# Designing a minibinder against a sponge protease-associated domain protein

The target is protease-associated domain-containing protein 1-like, from the sponge group Homosclerophorida; the sequence may cover just one domain.

Target sequence: MLGFLVCLLVLGTTYSGRPRSLIFDSIYFRLIEPEDVAYVYRSIPAKDFGTPLMQKYATIPLVPTDPPDGCSAFMNGDDVIGAIALVTRGGCSFLSKTIVAEEHGAVAVIIADSNTKNIGNWIDMVHDYTERGVTIPALFLLGSDGNHIKQSLLANGMKSALISIPVNVTMYPNLLLNQPPWTLL

The starting design, a helical minibinder of 64 residues: QLDDYQKQADRLKREYGSKSPELRRLLSRMRFALDRIRREGLEGNAEDIFDYFMREFNKALARV

Predicted starting complex, target first:
Amino acid sequence: MLGFLVCLLVLGTTYSGRPRSLIFDSIYFRLIEPEDVAYVYRSIPAKDFGTPLMQKYATIPLVPTDPPDGCSAFMNGDDVIGAIALVTRGGCSFLSKTIVAEEHGAVAVIIADSNTKNIGNWIDMVHDYTERGVTIPALFLLGSDGNHIKQSLLANGMKSALISIPVNVTMYPNLLLNQPPWTLL
Amino acid sequence: QLDDYQKQADRLKREYGSKSPELRRLLSRMRFALDRIRREGLEGNAEDIFDYFMREFNKALARV
């Protein structure tokens, strides 16, 4: 019993330390349109900036920004008002992208990794340690997921996706059966 | 890569740190941020922090 408890405590220390990367720290969203990428996606909130996602959105636009890095004023800023901005990592800090999105009226920002081949490398996004802050959520998305969504929008001639966020995968675990097939490889 | 960014911050401080209080402040804050992510095991954030401070440094340098 003690040896088994010690093994459980070692594994349980890993599990009891339950890193923010486990299901309980994730924000899942369901993509509604376009249909060819209509999966359930995992996102992870920033570690030490941004606010919790307090609002449930049964439907909300997910809008790729122009410029894609979200580091300067958006050419499509009118589309971002009341929507979720989708930006690409790089060119400035995660906090800067979130500030720019908030300034354009986004209710949250999703920051996709720039590496379009990233199918499983999660970043704990942190503050850039400036005296700036934001009042919207910032969520990290794998580069493979961001790329597939943006390529589908381009192929379908769409300016935005339509998503539901958050989706409760703890209450409804069958939603996890509809995860993107490219992240399983 | 974090080592390279820390070395660049130090090099820029030696070269530009006396030219402007704003430049000196930016470079010190960059080094502080890079040191902090090293201590906390958050090295994955290095490029994003470096890109921010280099963007601000270049803007400030253009005004000098």
């Amino acid at each position: 019993m003690l040896g088994f408890l010690v093994c459980l405590l070692v594994l349980g220390t890993t599990y009891s330390g339950r890193p923010r990367s486990l299901i309980f720290d994730s924000i899942y969203f369901r993509l509604i349109e376009p249909e060819d990428v209509a999966y359930v996606y995992r996102s992870i909130p920033a570690k030490d900036f941004g606010t919790p996602l307090m609002q449930k959105y049964a439907t909300i636009p997910l809008v790729p920004t122009d410029p894609p890095d979200g580091c300067s004023a958006f050419m499509n800023g009118d589309d971002v008002i009341g929507a979720i901005a989708l930006v690409t990592r790089g060119g400035c800090s995660f906090l800067s992208k979130t500030i720019v999105a908030e300034e354009h009226g986004a209710v949250a920002v999703i920051i996709a990794d720039s590496n379009t081949k990233n199918i499983g490398n999660w970043i704990d996004m942190v503050h850039d340690y400036t005296e700036r802050g934001v009042t919207i959520p910032a969520l990290f998305l794998l580069g493979s997921d961001g790329n597939h969504i943006k390529q589908s929008l381009l192929a379908n001639g769409m300016k935005s996706a339509l998503i539901s966020i958050p989706v409760n995968v703890t209450m409804y675990p069958n939603l996890l059966l509809n995860q993107p097939p490219w992240t399983l490889l | 890569q974090l080592d390279d960014y820390q070395k660049q911050a130090d090099r820029l401080k030696r070269e530009y740190g006396s030219k402007s209080p704003e430049l000196r402040r930016l470079l010190s804050r960059m080094r502080f941020a890079l040191d902090r992510i090293r201590r906390e095991g958050l090295e994955g954030n290095a490029e994003d922090i470096f890109d921010y401070f280099m963007r601000e440094f270049n803007k400030a340098l253009a005004r000098v």

The site is mostly loop, taking in the target's K47, C71, S72, R89 to S93 and I123 to R132, along with helical F94 and S96. The binder meets it with its second and third helices and the loop between them. All structures and binding outcomes here are computed, not measured. Each variant mutates the incumbent, the best binder so far, and is compared with it.

1. Where does R36K with D51E land relative to the starting design? Far below it in predicted binding. In the incumbent, R36 on helix 2 rests against the target's Y129, while D51 on helix 3 hydrogen-bonds to the backbone of target G91. Both mutations preserve charge but alter reach, which may matter for a short backbone contact. The variant has no reliable pose to check this against.

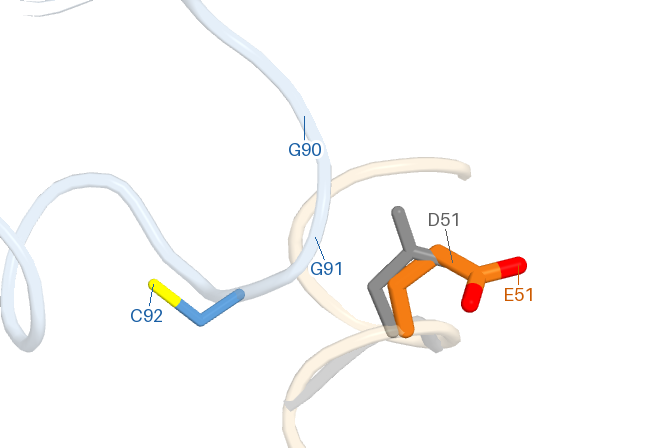
D51E near target G90, G91 and C92, overlaid on the earlier pose, with the old side chain gray, the new one orange and target residues blue. In every panel, a dashed line is a polar contact in that particular model; the text counts only contacts that most of the models share.

2. Does combining R36Y, L42H, D51S and Y52M qualify as an improvement? It doesn't; predicted binding drops sharply. The binder's loop residue L42 had lain against target K47 and V126, and its Y52 against target S93, T130 and R132. With these changed alongside positions 36 and 51, no dependable placement emerges, and no single mutation can be blamed.

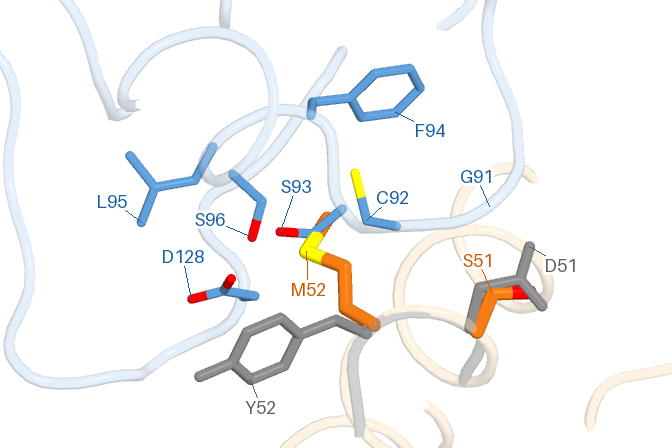
Y52M and D51S, overlaid on the earlier pose, near target G91 to S96 and D128.

3. How does predicted affinity change with I37F, G44V, Y52K and R55W? It falls steeply. The binder's I37 had leaned on target Y129, G44 had made a backbone hydrogen bond to target R89, and R55 had only grazed the surface. Valine may crowd the close approach that glycine allows, though the pose is too uncertain to tell.

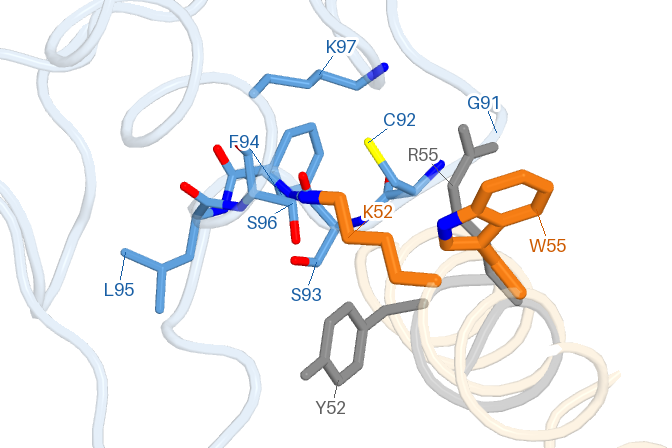
Y52K and R55W, overlaid on the earlier pose, beside target G91 to K97.

4. Is the L42P, D51F variant expected to bind more tightly or more loosely? Much more loosely. P42 touches target D124 and V126 but gives up K47, and the binder's N45 picks up target F94. F51 still lies against target G91, but phenylalanine cannot replace the aspartate's hydrogen bond, a plausible part of the loss.

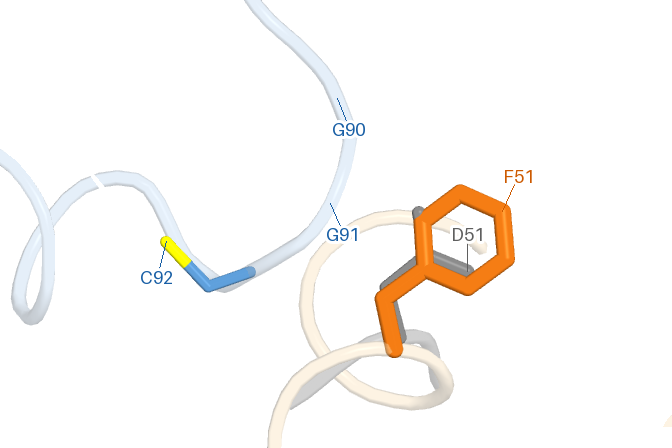
D51F beside target G90, G91 and C92.

5. Do A33S and Y52R make this a weaker binder? Yes, far weaker by prediction. A33 had offered a small nonpolar surface to target Y129, and serine makes it polar. Arginine at 52 brings positive charge where tyrosine sat against the target's R132. Repulsion is possible, but there is no trustworthy pose to show it.

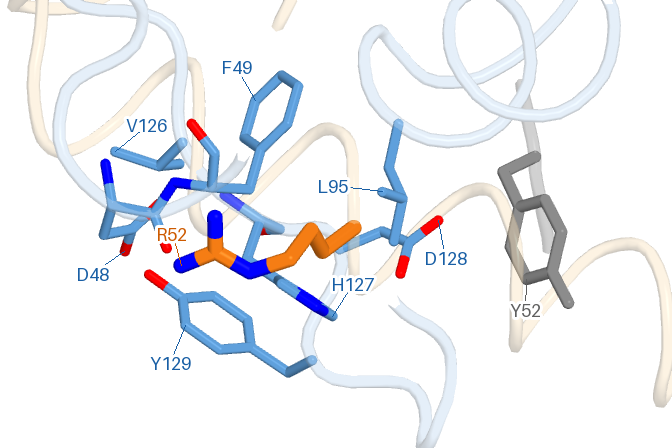
Y52R, overlaid on the earlier pose, with target residues including L95 and V126 to Y129.

6. Where does Y52Q with F53Y land? Above the incumbent in predicted binding. Y52 had simply packed against the target, whereas Q52 hydrogen-bonds to the backbone of target S93 and the side chains of S93 and S96. F53 had rested on target T130; tyrosine's added hydroxyl reaches the backbone of target D128 and Y129. The binder's R55 also gains a bond to target C71's backbone. Polar groups seem to suit this exposed backbone and its serines, and both mutations are carried forward.

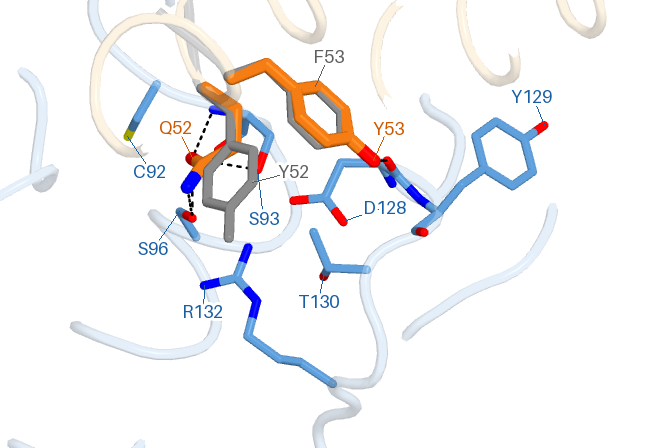
Y52Q and F53Y among target S93, S96, D128, Y129 and their neighbours.

7. Does R29Q with Y53L count as an improvement? No, predicted binding goes down a long way. R29 on helix 2 had formed a salt bridge with target E131 and a hydrogen bond to target Y129's backbone. Glutamine lacks the charge, and leucine lacks the ring and hydroxyl of Y53. The binder shifts, leaving both new residues just brushing target L177, while its D51 and R55 lose their backbone bonds.

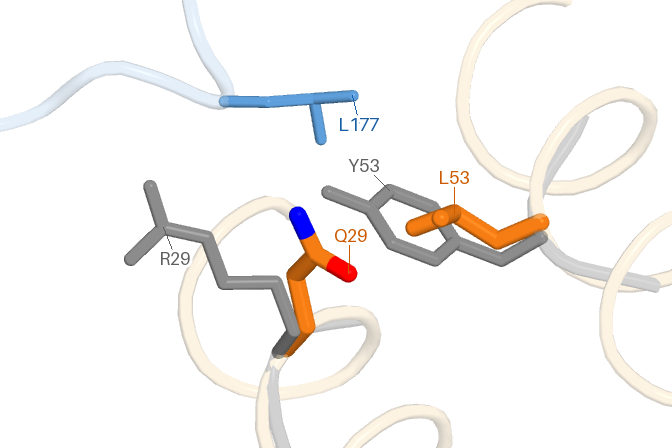
Y53L and R29Q near target L177, with the old binder overlaid on the new pose.

8. What do L2I, Q6K, R36K and L42Y do to predicted affinity? They raise it. Positions 2 and 6, on helix 1, make no lasting target contact before or after, and K36 rests on target Y129 as arginine did. Y42 keeps leucine's contacts with target K47 and V126 and adds D124, while the binder's Y53 settles against target T130. The broader ring at 42 is a likely contributor, though it is not tested alone. All four mutations join the incumbent.

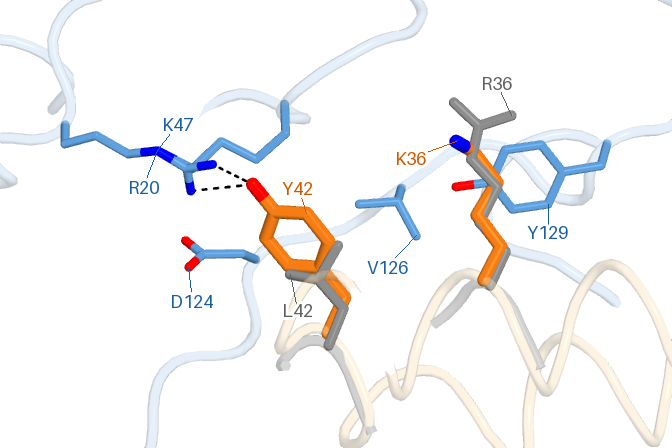
L42Y and R36K with target R20, K47, D124, V126 and Y129.

9. Should Q52E with Y53F bind more tightly or more loosely? Neither; it is predicted to bind about as well. E52 keeps the hydrogen bonds to target S93 and S96 and gains a salt bridge with target R132, but sits near the like-charged target D128. F53 retains target T130 while losing the backbone bonds, and the binder's R55 trades a bond to target S72 for one to S96. Gains and losses may cancel, and the incumbent stays.

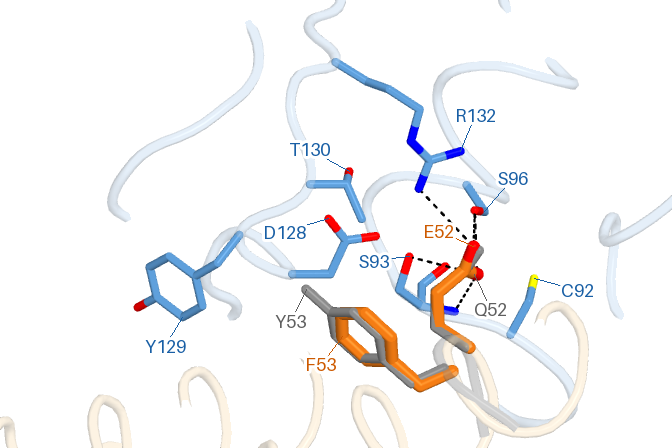
Q52E and Y53F near target S93, S96, D128, T130 and R132.

10. Do K36I and Y42W weaken predicted binding? Yes, greatly. Isoleucine puts a short, branched side chain where flexible lysine met target Y129. Tryptophan is bulkier than the tyrosine that fitted against target K47, D124 and V126. Either could disturb the fit, but no convincing pose is found.

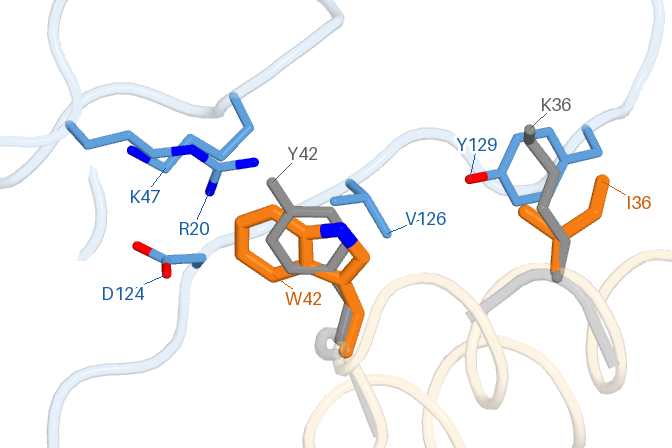
Y42W and K36I, overlaid on the earlier pose, with target R20, K47, D124, V126 and Y129.

11. Where does the R29H, Y42F, N45Y, D51W variant rank? Far below the incumbent in modelled binding. R29 is by now only lightly engaged, and Y42F removes just a hydroxyl. N45, however, had hydrogen-bonded to the backbone of target D124 and V126, as D51 had to target G91. Large rings probably cannot reproduce those short links, though the binder cannot be placed with confidence.

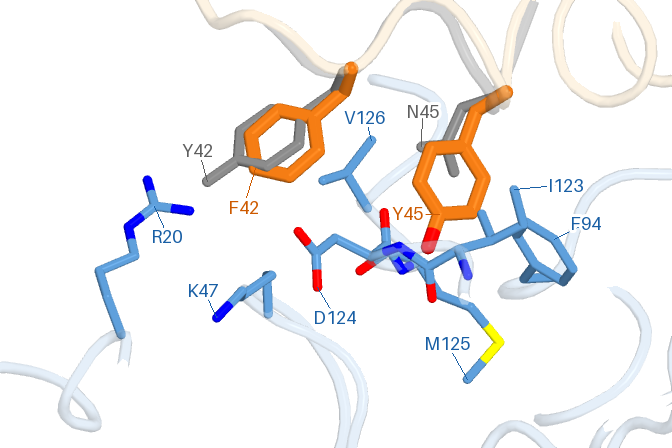
N45Y and Y42F, overlaid on the earlier pose, near target K47, F94 and I123 to V126.

12. Does D48F with I49M make the cut? It doesn't; predicted binding is far lower. On helix 3, D48 had formed a salt bridge with target R89 and touched target F94, while I49 lay against target D128. Phenylalanine removes the charge pairing, a reasonable suspect, but the pose is unresolved and methionine may share the blame.

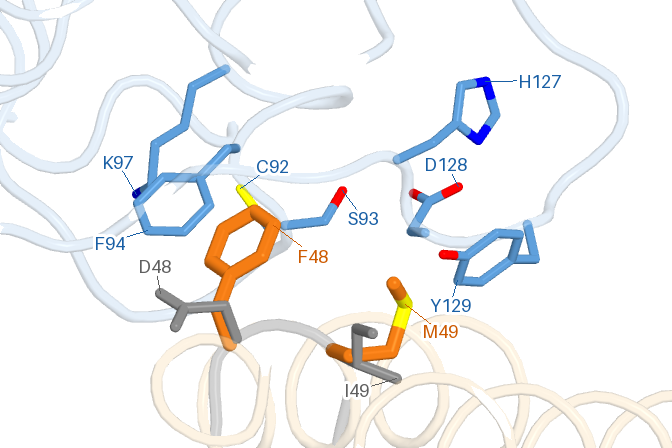
D48F and I49M, overlaid on the earlier pose, near target S93, F94, K97 and D128.

13. What happens to predicted affinity with D48S, D51E, Q52G and Y53F? It drops heavily. S48 bonds to target F94's backbone but has no salt bridge to R89. E51 touches target G91 without the hydrogen bond, G52 has no side chain for the target's serines, and F53 merely rests on target Y129. The binder shifts, plausibly because so many polar anchors go at once.

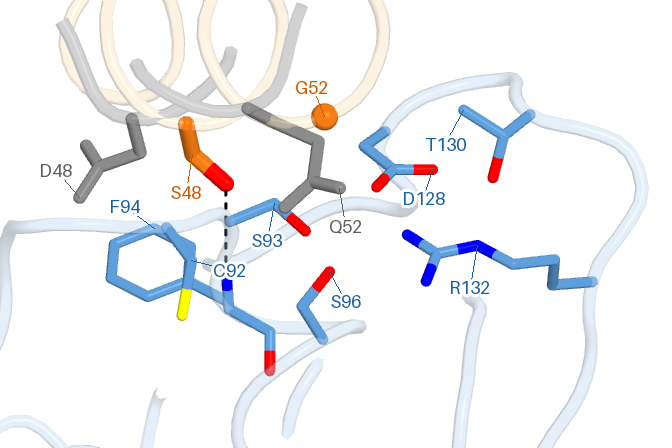
Q52G and D48S near target S93, F94, S96 and D128.

14. Do K36R, Y42L, Q52Y and Y53F give tighter or looser predicted binding? Much looser. These restore the starting interface residues, leaving only the helix 1 mutations. R36 still meets target Y129, but L42 holds only target V126, Y52 packs without bonding to the serines, and F53 hardly reaches target D128 and T130. Helix 1 alone therefore seems unable to account for the progress.

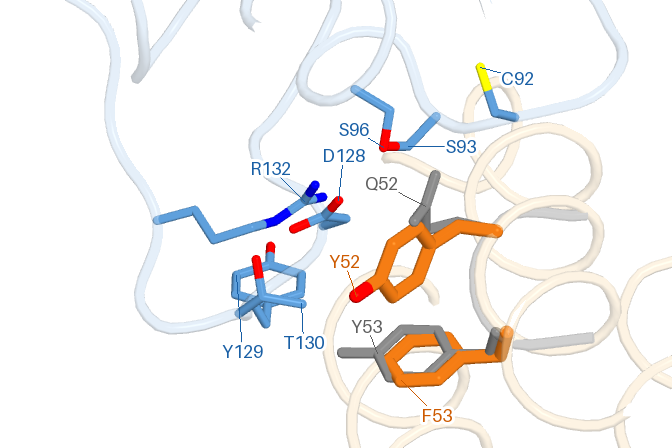
Q52Y and Y53F near target S93, S96, D128, T130 and R132.

15. Do A33E, G44F, D48Q and D51T make a weaker binder? Yes, the prediction is much weaker. A33 and G44, small residues close to target Y129 and R89 respectively, both grow. Glutamine at 48 loses the charge that paired with target R89, and threonine replaces the aspartate bonded to target G91. Crowding and lost anchors could both contribute, but no credible pose separates them.

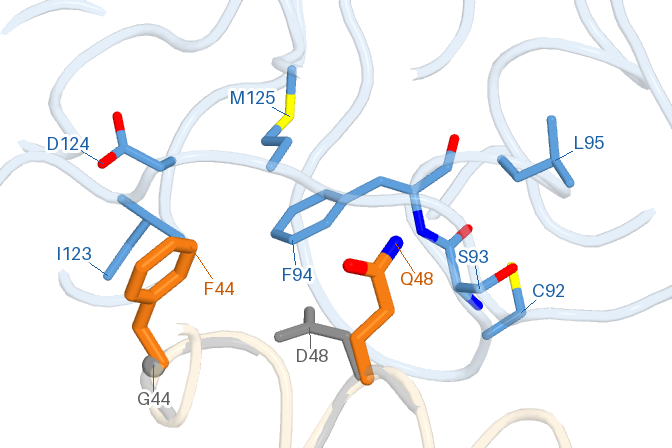
D48Q and G44F, overlaid on the earlier pose, near target C92 to L95 and I123 to M125.

The best design overall is variant 8, carrying L2I, Q6K, R36K, L42Y, Y52Q and F53Y. It is predicted to bind far better than the start, with a confidently modelled interface.

Final sequence: QIDDYKKQADRLKREYGSKSPELRRLLSRMRFALDKIRREGYEGNAEDIFDQYMREFNKALARV

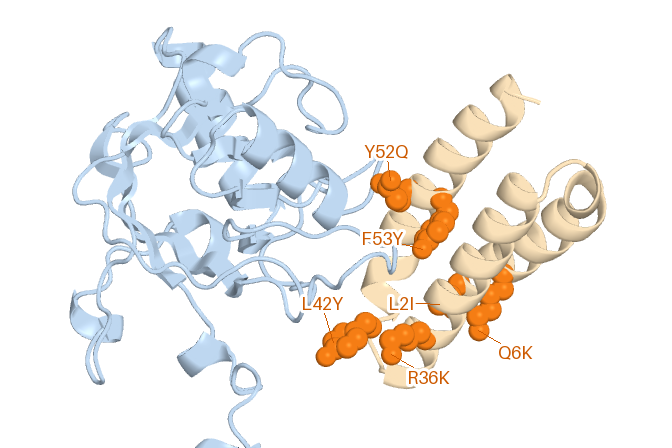
The final complex, with the target pale blue, the binder pale orange and side chains that differ from the start as orange spheres.

What does this target want? Since mutations always come in groups, the lessons for single positions are inferences. The predictions favor a polar helix 3 that meets the target's exposed loops: binder G44 and an acidic D48 at target R89, N45 at the backbone of target D124 and V126, D51 at target G91, and R55 at target C71 and S72. Binder position 52 does best with glutamine or glutamate bonding to target S93 and S96. Position 53 appears to need an aromatic ring near target T130, with the hydroxyl dispensable at least alongside E52.

Around that core, the predictions favor binder A33, I37 and a long, flexible residue such as K36 against target Y129, plus Y42 across target K47, D124 and V126. They argue against enlarging binder positions 33 or 44, putting positive charge at 52, or replacing N45, D48 or D51. Even the conservative D51E appears only in variants predicted to bind far worse.